Designing a minibinder against ribosomal protein bL17

How can a small helical protein grip a surface where arginines and lysines are interspersed with methionines and leucines? Charged groups need polar partners or water, while their hydrophobic neighbors favor burial. That is the problem posed by this largely helical site on bL17, a large ribosomal subunit protein from the Terrabacteria group. All structures and binding effects here are model predictions, not experimental findings.

Target: MRHRVAGRKLGLPTNQRMPLLKNLVQAVIEHGAIETTAGRGRETQRMVEKIITGAREDTVHKRRLARRVLGGTARGEALIARLFNEVAPRYVDRPGGYTRLTKVGHRRGDAAMRVKLELVD

Starting 88-residue binder: MEELREVIKQILEAVKANDKAKLEELYEELDKVLDEVMKELGEEVENKEVLEAMDVYIEVYLNIEDFDEDEEYKKELIEAMEKYFENN

Backbone model:
């Protein structure tokens, strides 16, 4: 069975999925890029792009939604400020496509494919 | 508050019925209702039910593209909404 292929997923508890994705999104906003598995990269990309799209509109509602993803800690508030003041403004003229997934995988074997997810300049 | 619960109830029904078009409408409505409720409570006020409804909103937008392709994603989305109702 391939990693994160459409259809049957693992039967593992899914209560850890959201915290993992939130952590990956936070790392993308903080560092501009992450390396992860291909499946997690696609899910993180989707969430990062939705949050960036929302942050192009700077309202209390949008900031509170971002806080639920980036966290209410001092680090989370710094990431919210970075998202709204630095990251989202880069993309005001784009309908989407704020990130890029690049294969960084392995040369052989059946280990999980690795990707780099990064903000586009 | 009752508006939040009603919209989330309709979202739950749309997910169970695999009604993606209706879910897209309700998702946008939930966004508007959250905005309205926060304005009525005062933008500086944090409310537990509003925060939990925001968590439901986030779960919906994470899964709206894929919930009908994967029974586990659909189950996760349903469980998040049922938990909201259990807590409120």
């Amino acid at each position: 069975m391939r990693h994160r292929v459409a259809g049957r997923k693992l039967g593992l508890p899914t209560n850890q999925r959201m915290p993992l994705l939130k952590n990956l999104v936070q790392a993308v906003i903080e560092h501009g890029a992450i390396e992860t598995t291909a499946g997690r990269g696609r899910e993180t990309q989707r969430m990062v792009e939705k949050i960036i799209t929302g942050a192009r509109e700077d309202t209390v509602h949008k900031r509170r939604l971002a806080r639920r993803v980036l966290g209410g800690t001092a680090r989370g508030e710094a990431l919210i400020a970075r998202l709204f003041n630095e990251v989202a403004p880069r993309y005001v003229d784009r309908p989407g496509g704020y990130t890029r997934l690049t294969k960084v995988g392995h040369r052989r074997g059946d280990a999980a494919m690795r990707v780099k997810l990064e903000l586009v300049d | 508050m009752e508006e939040l619960r009603e919209v989330i109830k309709q979202i739950l029904e749309a997910v169970k019925a695999n009604d993606k078009a209706k879910l897209e409408e309700l998702y946008e409505e939930l966004d508007k209702v959250l905005d309205e409720v926060m304005k009525e409570l005062g933008e500086e006020v944090e409310n537990k039910e509003v925060l939990e409804a925001m968590d439901v909103y986030i779960e919906v937008y994470l899964n709206i593209e894929d919930f009908d392709e994967d029974e586990e994603y659909k189950k996760e989305l349903i469980e998040a909404m049922e938990k909201y109702f259990e807590n409120n």

Each trial edits the binder and is compared with the parent sequence, the best design up to that point.

1. Is M38L/D70A predicted to be better, worse or a tie? Result: Worse. Binder M38, in helix 2, rests against target H61 and R64, while loop residue D70 has no stable partner. The variant has no reliable pose, and neither edit can be singled out.

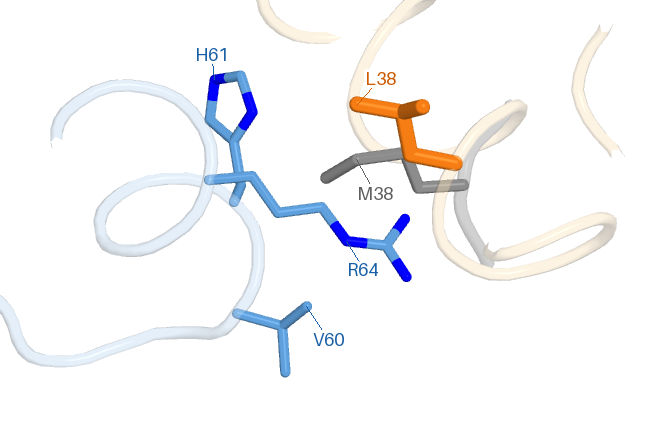
M38L laid onto the parent's pose near target V60, H61 and R64, with the old side chain gray, the new one orange and target residues blue. These views use one predicted model apiece and draw its polar contacts as dashes; some don't hold up in repeat predictions, and the text doesn't count them.

2. If E43L were the only change, would predicted binding stay the same? Result: No, it would decrease. The binder's loop residue E43 lies against target V60 and makes a backbone hydrogen bond to R64. With leucine, the model cannot place the binder confidently. Losing a negative charge near an arginine may contribute.

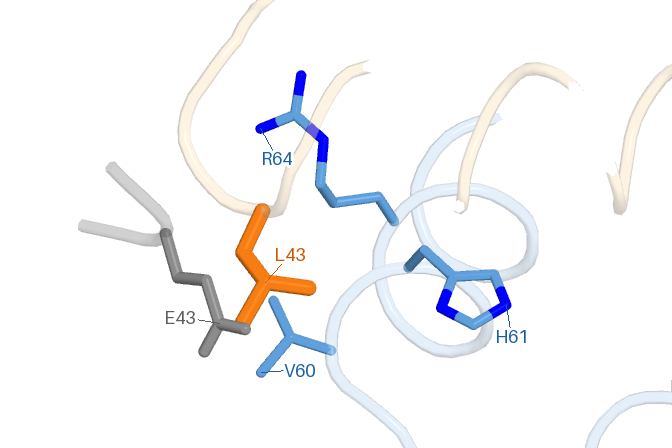
E43L beside target V60, H61 and R64.

3. Does D70Y give tighter, looser or the same predicted binding? Result: Looser. Binder D70 makes no lasting contact with the target, yet tyrosine here leaves the pose uncertain. The contacts offer no explanation.

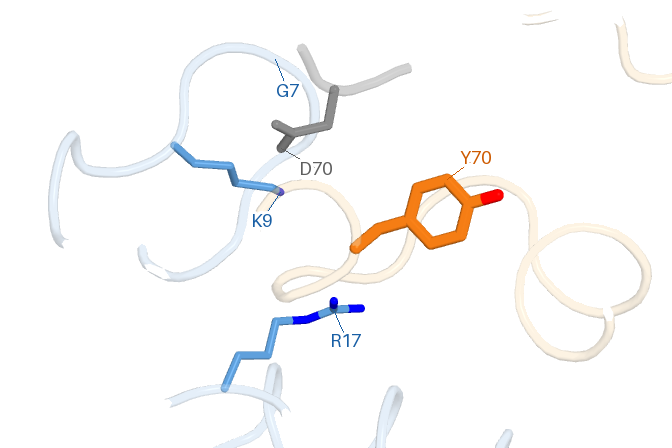
D70Y laid onto the parent's pose near target G7, K9 and R17.

4. What is the verdict on D70S/E76T? Result: Unfavorable, with weaker predicted binding. Binder E76, in helix 4, touches target T14 and forms a salt bridge with R17. Threonine cannot supply that charge, and no dependable pose emerges. Position 70 also changes, so the cause remains open.

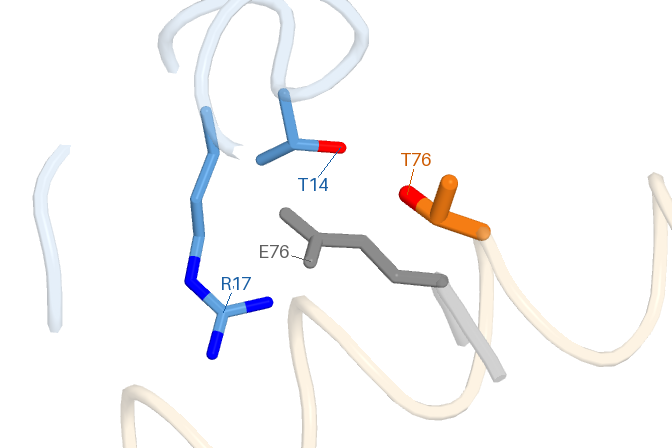
E76T laid onto the parent's pose near target T14 and R17.

5. Can E43L/E69D out-bind the parent sequence? Result: No, it is predicted to fall short. Binder E69 is a loop residue without a steady partner, and shortening it does not rescue the edit beside target V60 and R64. As with E43L alone, the pose is unresolved.

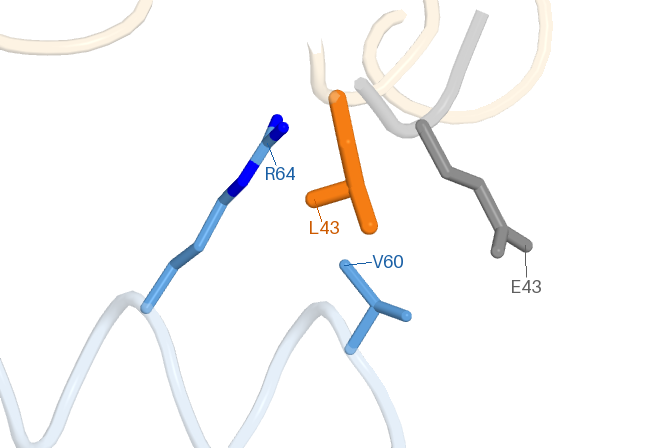
E43L laid onto the parent's pose near target V60 and R64.

6. Is I58F harmful or helpful to the modelled complex? Result: Helpful, by a large margin. In helix 3, binder I58 touches target M18 and R68, whereas phenylalanine settles against M47, L65 and V69. The larger ring probably fills this hydrophobic patch better. Binder Y27 and Y57 also gain hydrogen bonds to target K50, while binder N63 loses its bond to R17. I58F joins the parent sequence.

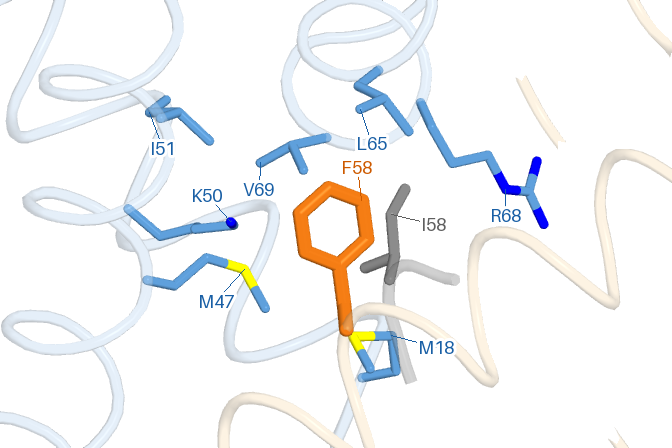
I58F among target M18, M47, L65, R68 and V69.

7. Is M38F predicted to be better, worse or a tie? Result: Far worse. Binder M38 fits against target H61 and R64, now with a backbone hydrogen bond to R64. Phenylalanine leaves no trustworthy pose, perhaps because a rigid ring cannot adapt as a flexible methionine does.

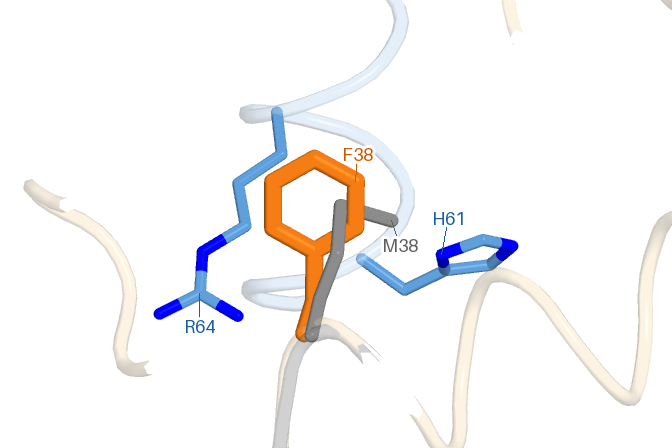
M38F laid onto the parent's pose near target H61 and R64.

8. With M38F/N63R, would predicted binding stay the same? Result: No, it would decrease sharply. Binder F38 contacts target V60, H61 and R64, but the binder shifts, losing its Y27 bond to K50 and its L51 and M54 packing on R68 and L65. In helix 3, binder N63 bonds to target K9, whereas R63 only grazes T14. M38F alone does comparable harm, so this says little about N63R.

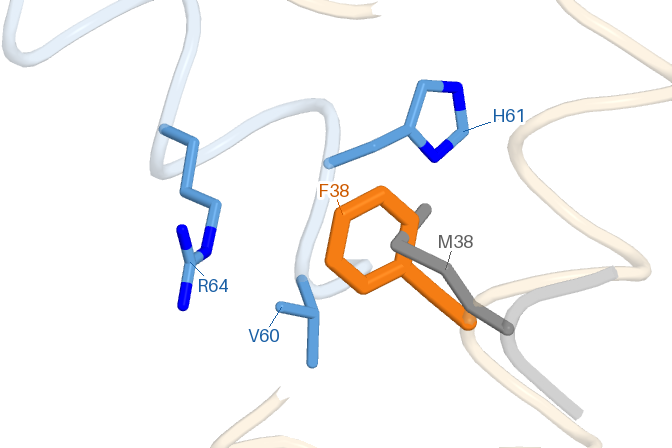
M38F near target V60, H61 and R64, with the parent laid onto the new pose.

9. Does Y57V give tighter, looser or the same predicted binding? Result: Much looser. Binder Y57, in helix 3, hydrogen-bonds to target K50 and lies against K50 and L65. Valine keeps no steady contact, and the binder docks differently. It likely lacks both the reach and the hydroxyl that suit this partly polar spot.

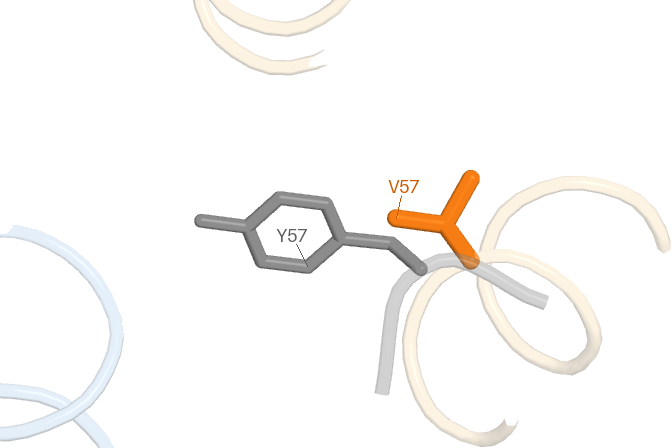
Y57V, with the parent laid onto the new pose and no target residue close enough to draw.

10. What is the verdict on Y61F? Result: Unfavorable, with weaker predicted binding. Binder Y61, in helix 3, packs against target R46 and K50 and hydrogen-bonds to the R46 backbone. Phenylalanine keeps the packing, adds M47 and bonds to R46 through its own backbone, but has no hydroxyl. That group seems to matter, although binder E59 also loses its salt bridge to target R17.

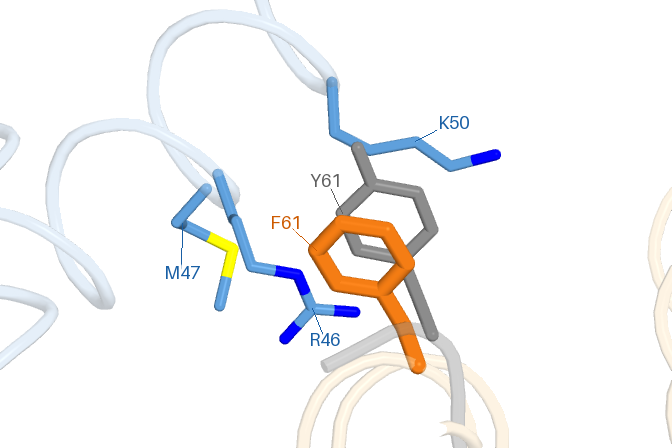
Y61F beside target R46, M47 and K50.

11. Can E59M out-bind the parent sequence? Result: No, it is predicted to fall short. Binder E59, in helix 3, touches target M18 and pairs with R17. Methionine keeps the M18 contact but cannot form the salt bridge, a plausible reason for the decline. Binder contacts with target K9 also disappear.

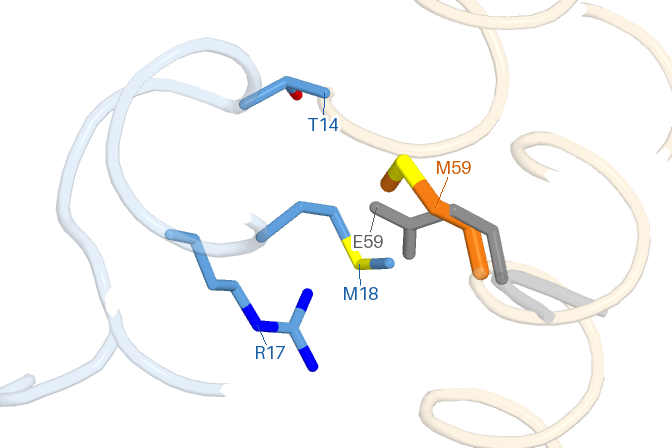
E59M near target T14, R17 and M18.

12. Is K83E harmful or helpful to the modelled complex? Result: Very harmful. Binder K83, in helix 4, only brushes target N15, yet the variant has no reliable pose. So slight a contact does not explain the drop, and extra negative charge is evidently no guarantee against a basic target.

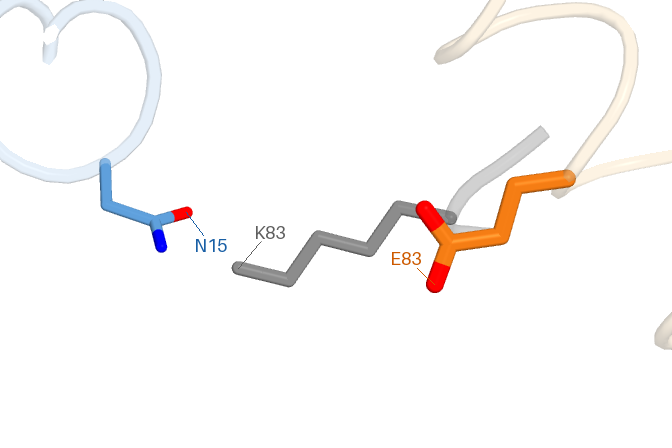
K83E near target N15.

13. Is D35Y predicted to be better, worse or a tie? Result: Roughly a tie. Aspartate and tyrosine at this helix 2 position both rest on target H61, suggesting some tolerance of size and charge. The parent sequence keeps D35.

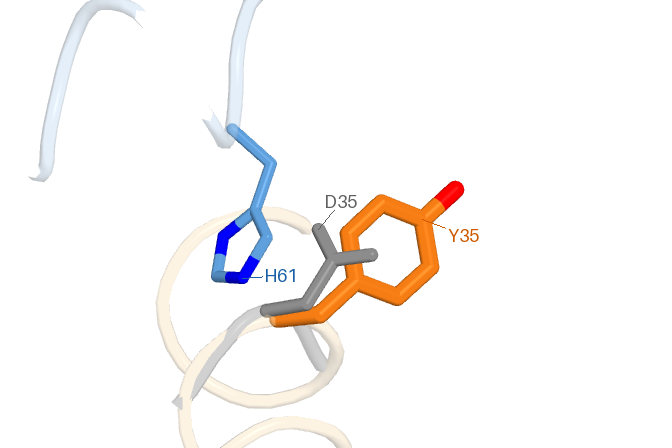
D35Y beside target H61.

14. If M54G were the only change, would predicted binding stay the same? Result: No, it would decrease. Binder M54, in helix 3, lies against target L65 and R68. Glycine loses these contacts and the pose changes. Removing the side chain probably costs hydrophobic packing and may also loosen the helix.

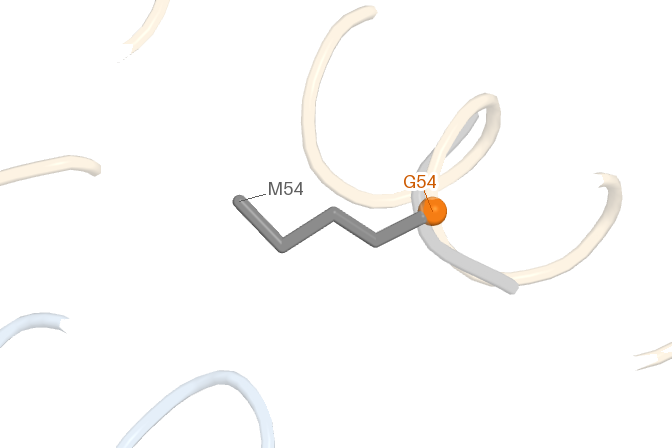
M54G, with the parent laid onto the new pose and no target residue close enough to draw.

15. Does D66S give tighter, looser or the same predicted binding? Result: Looser. The binder's loop residue D66 forms a salt bridge with target R46, while serine merely skims R8. The bridge from binder E59 to target R17 goes too, so lost charge pairing is a likely cause.

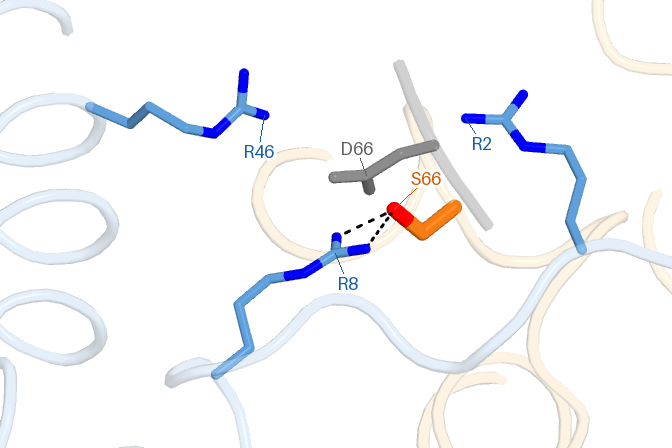
D66S near target R2, R8 and R46.

16. What is the verdict on N63R/E65P? Result: Favorable, with improved predicted binding. Binder position 63 trades a hydrogen bond to target K9 for a salt bridge with target E43, despite nearby positive charges on R17 and R46. In the following loop, binder E65 hardly reaches R46, whereas proline packs against it and may stiffen the turn. Neither edit is tested alone, so the credit is shared, and both join the parent sequence.

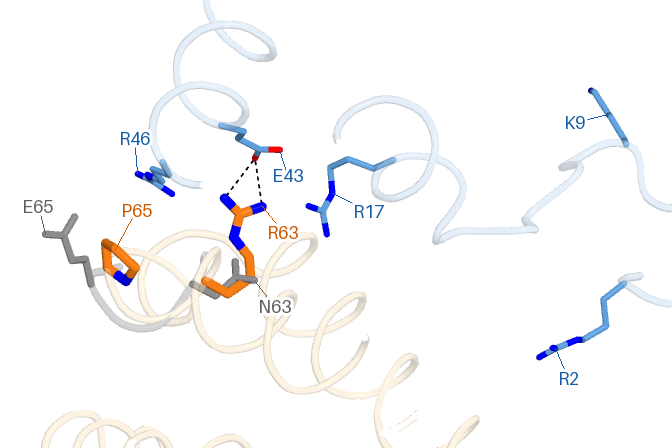
N63R/E65P near target K9, R17, E43 and R46.

17. Can M38F/Y61F out-bind the parent sequence? Result: No, it is predicted to fall far short. Binder F38 adds packing on target V60 and H61 but loses the backbone bond to R64. Binder F61 leaves target R46 to lie against M47, K50 and L65. The pose shifts, breaking the binder's Y27 bond to K50 and its L51 contacts with R68. Each edit was also unfavorable alone in the previous parent.

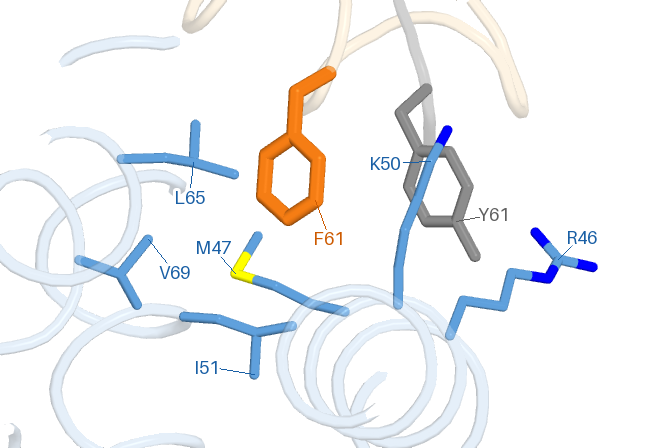
Y61F near target R46, M47, K50 and L65.

18. Is L51I/F58Y harmful or helpful to the modelled complex? Result: Very harmful. In helix 3, binder I51 still touches target R68 but lacks the backbone hydrogen bond of L51. Binder Y58 keeps the packing on M47, L65 and V69 and bonds to the L65 backbone, yet the binder's links to target K50 through Y27 and to E43 through R63 vanish. A hydroxyl may sit poorly in this hydrophobic patch, but the two edits cannot be separated.

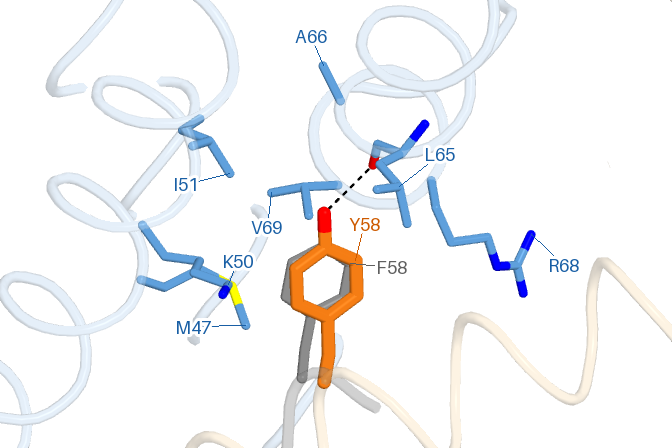
F58Y among target M47, L65, R68 and V69.

The best design carries I58F/N63R/E65P. It has a confidently modelled interface and is predicted to bind far better than the start.

Final binder: MEELREVIKQILEAVKANDKAKLEELYEELDKVLDEVMKELGEEVENKEVLEAMDVYFEVYLRIPDFDEDEEYKKELIEAMEKYFENN

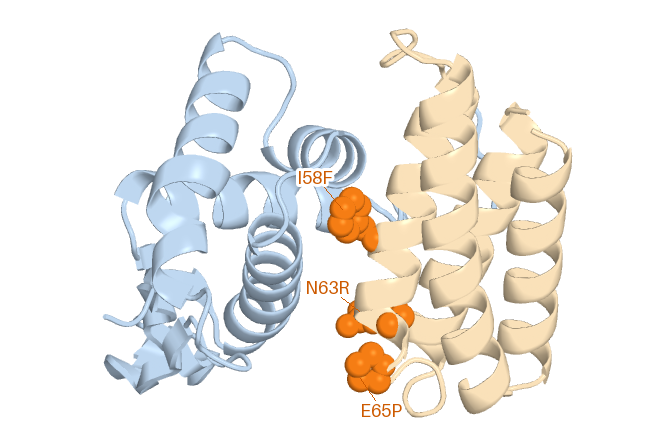
The final complex, with the target pale blue, the binder pale orange and side chains that differ from the start as orange spheres.

What does this target want from a binder? The predictions favor an interface centered on helix 3, with phenylalanine at binder position 58 against target M47, L65 and V69, and methionine at 54 against L65 and R68. Beside these, they favor tyrosines at 57 and 61, which combine packing with hydrogen bonds to target K50 and the R46 backbone. In helix 2, flexible methionine suits position 38 beside target R64, while position 35 accepts aspartate or tyrosine.

Around this core, the predictions favor specific charge pairs: binder E59 and probably E76 with target R17, binder D66 with R46, and binder R63 with target E43, accompanied by P65. They disfavor phenylalanine at 38 or 61, shrinking 54 or 57, removing the acids at 43, 59 or 66, and the L51I/F58Y pair. D70Y and K83E also fare poorly, so even binder positions with little or no target contact deserve caution.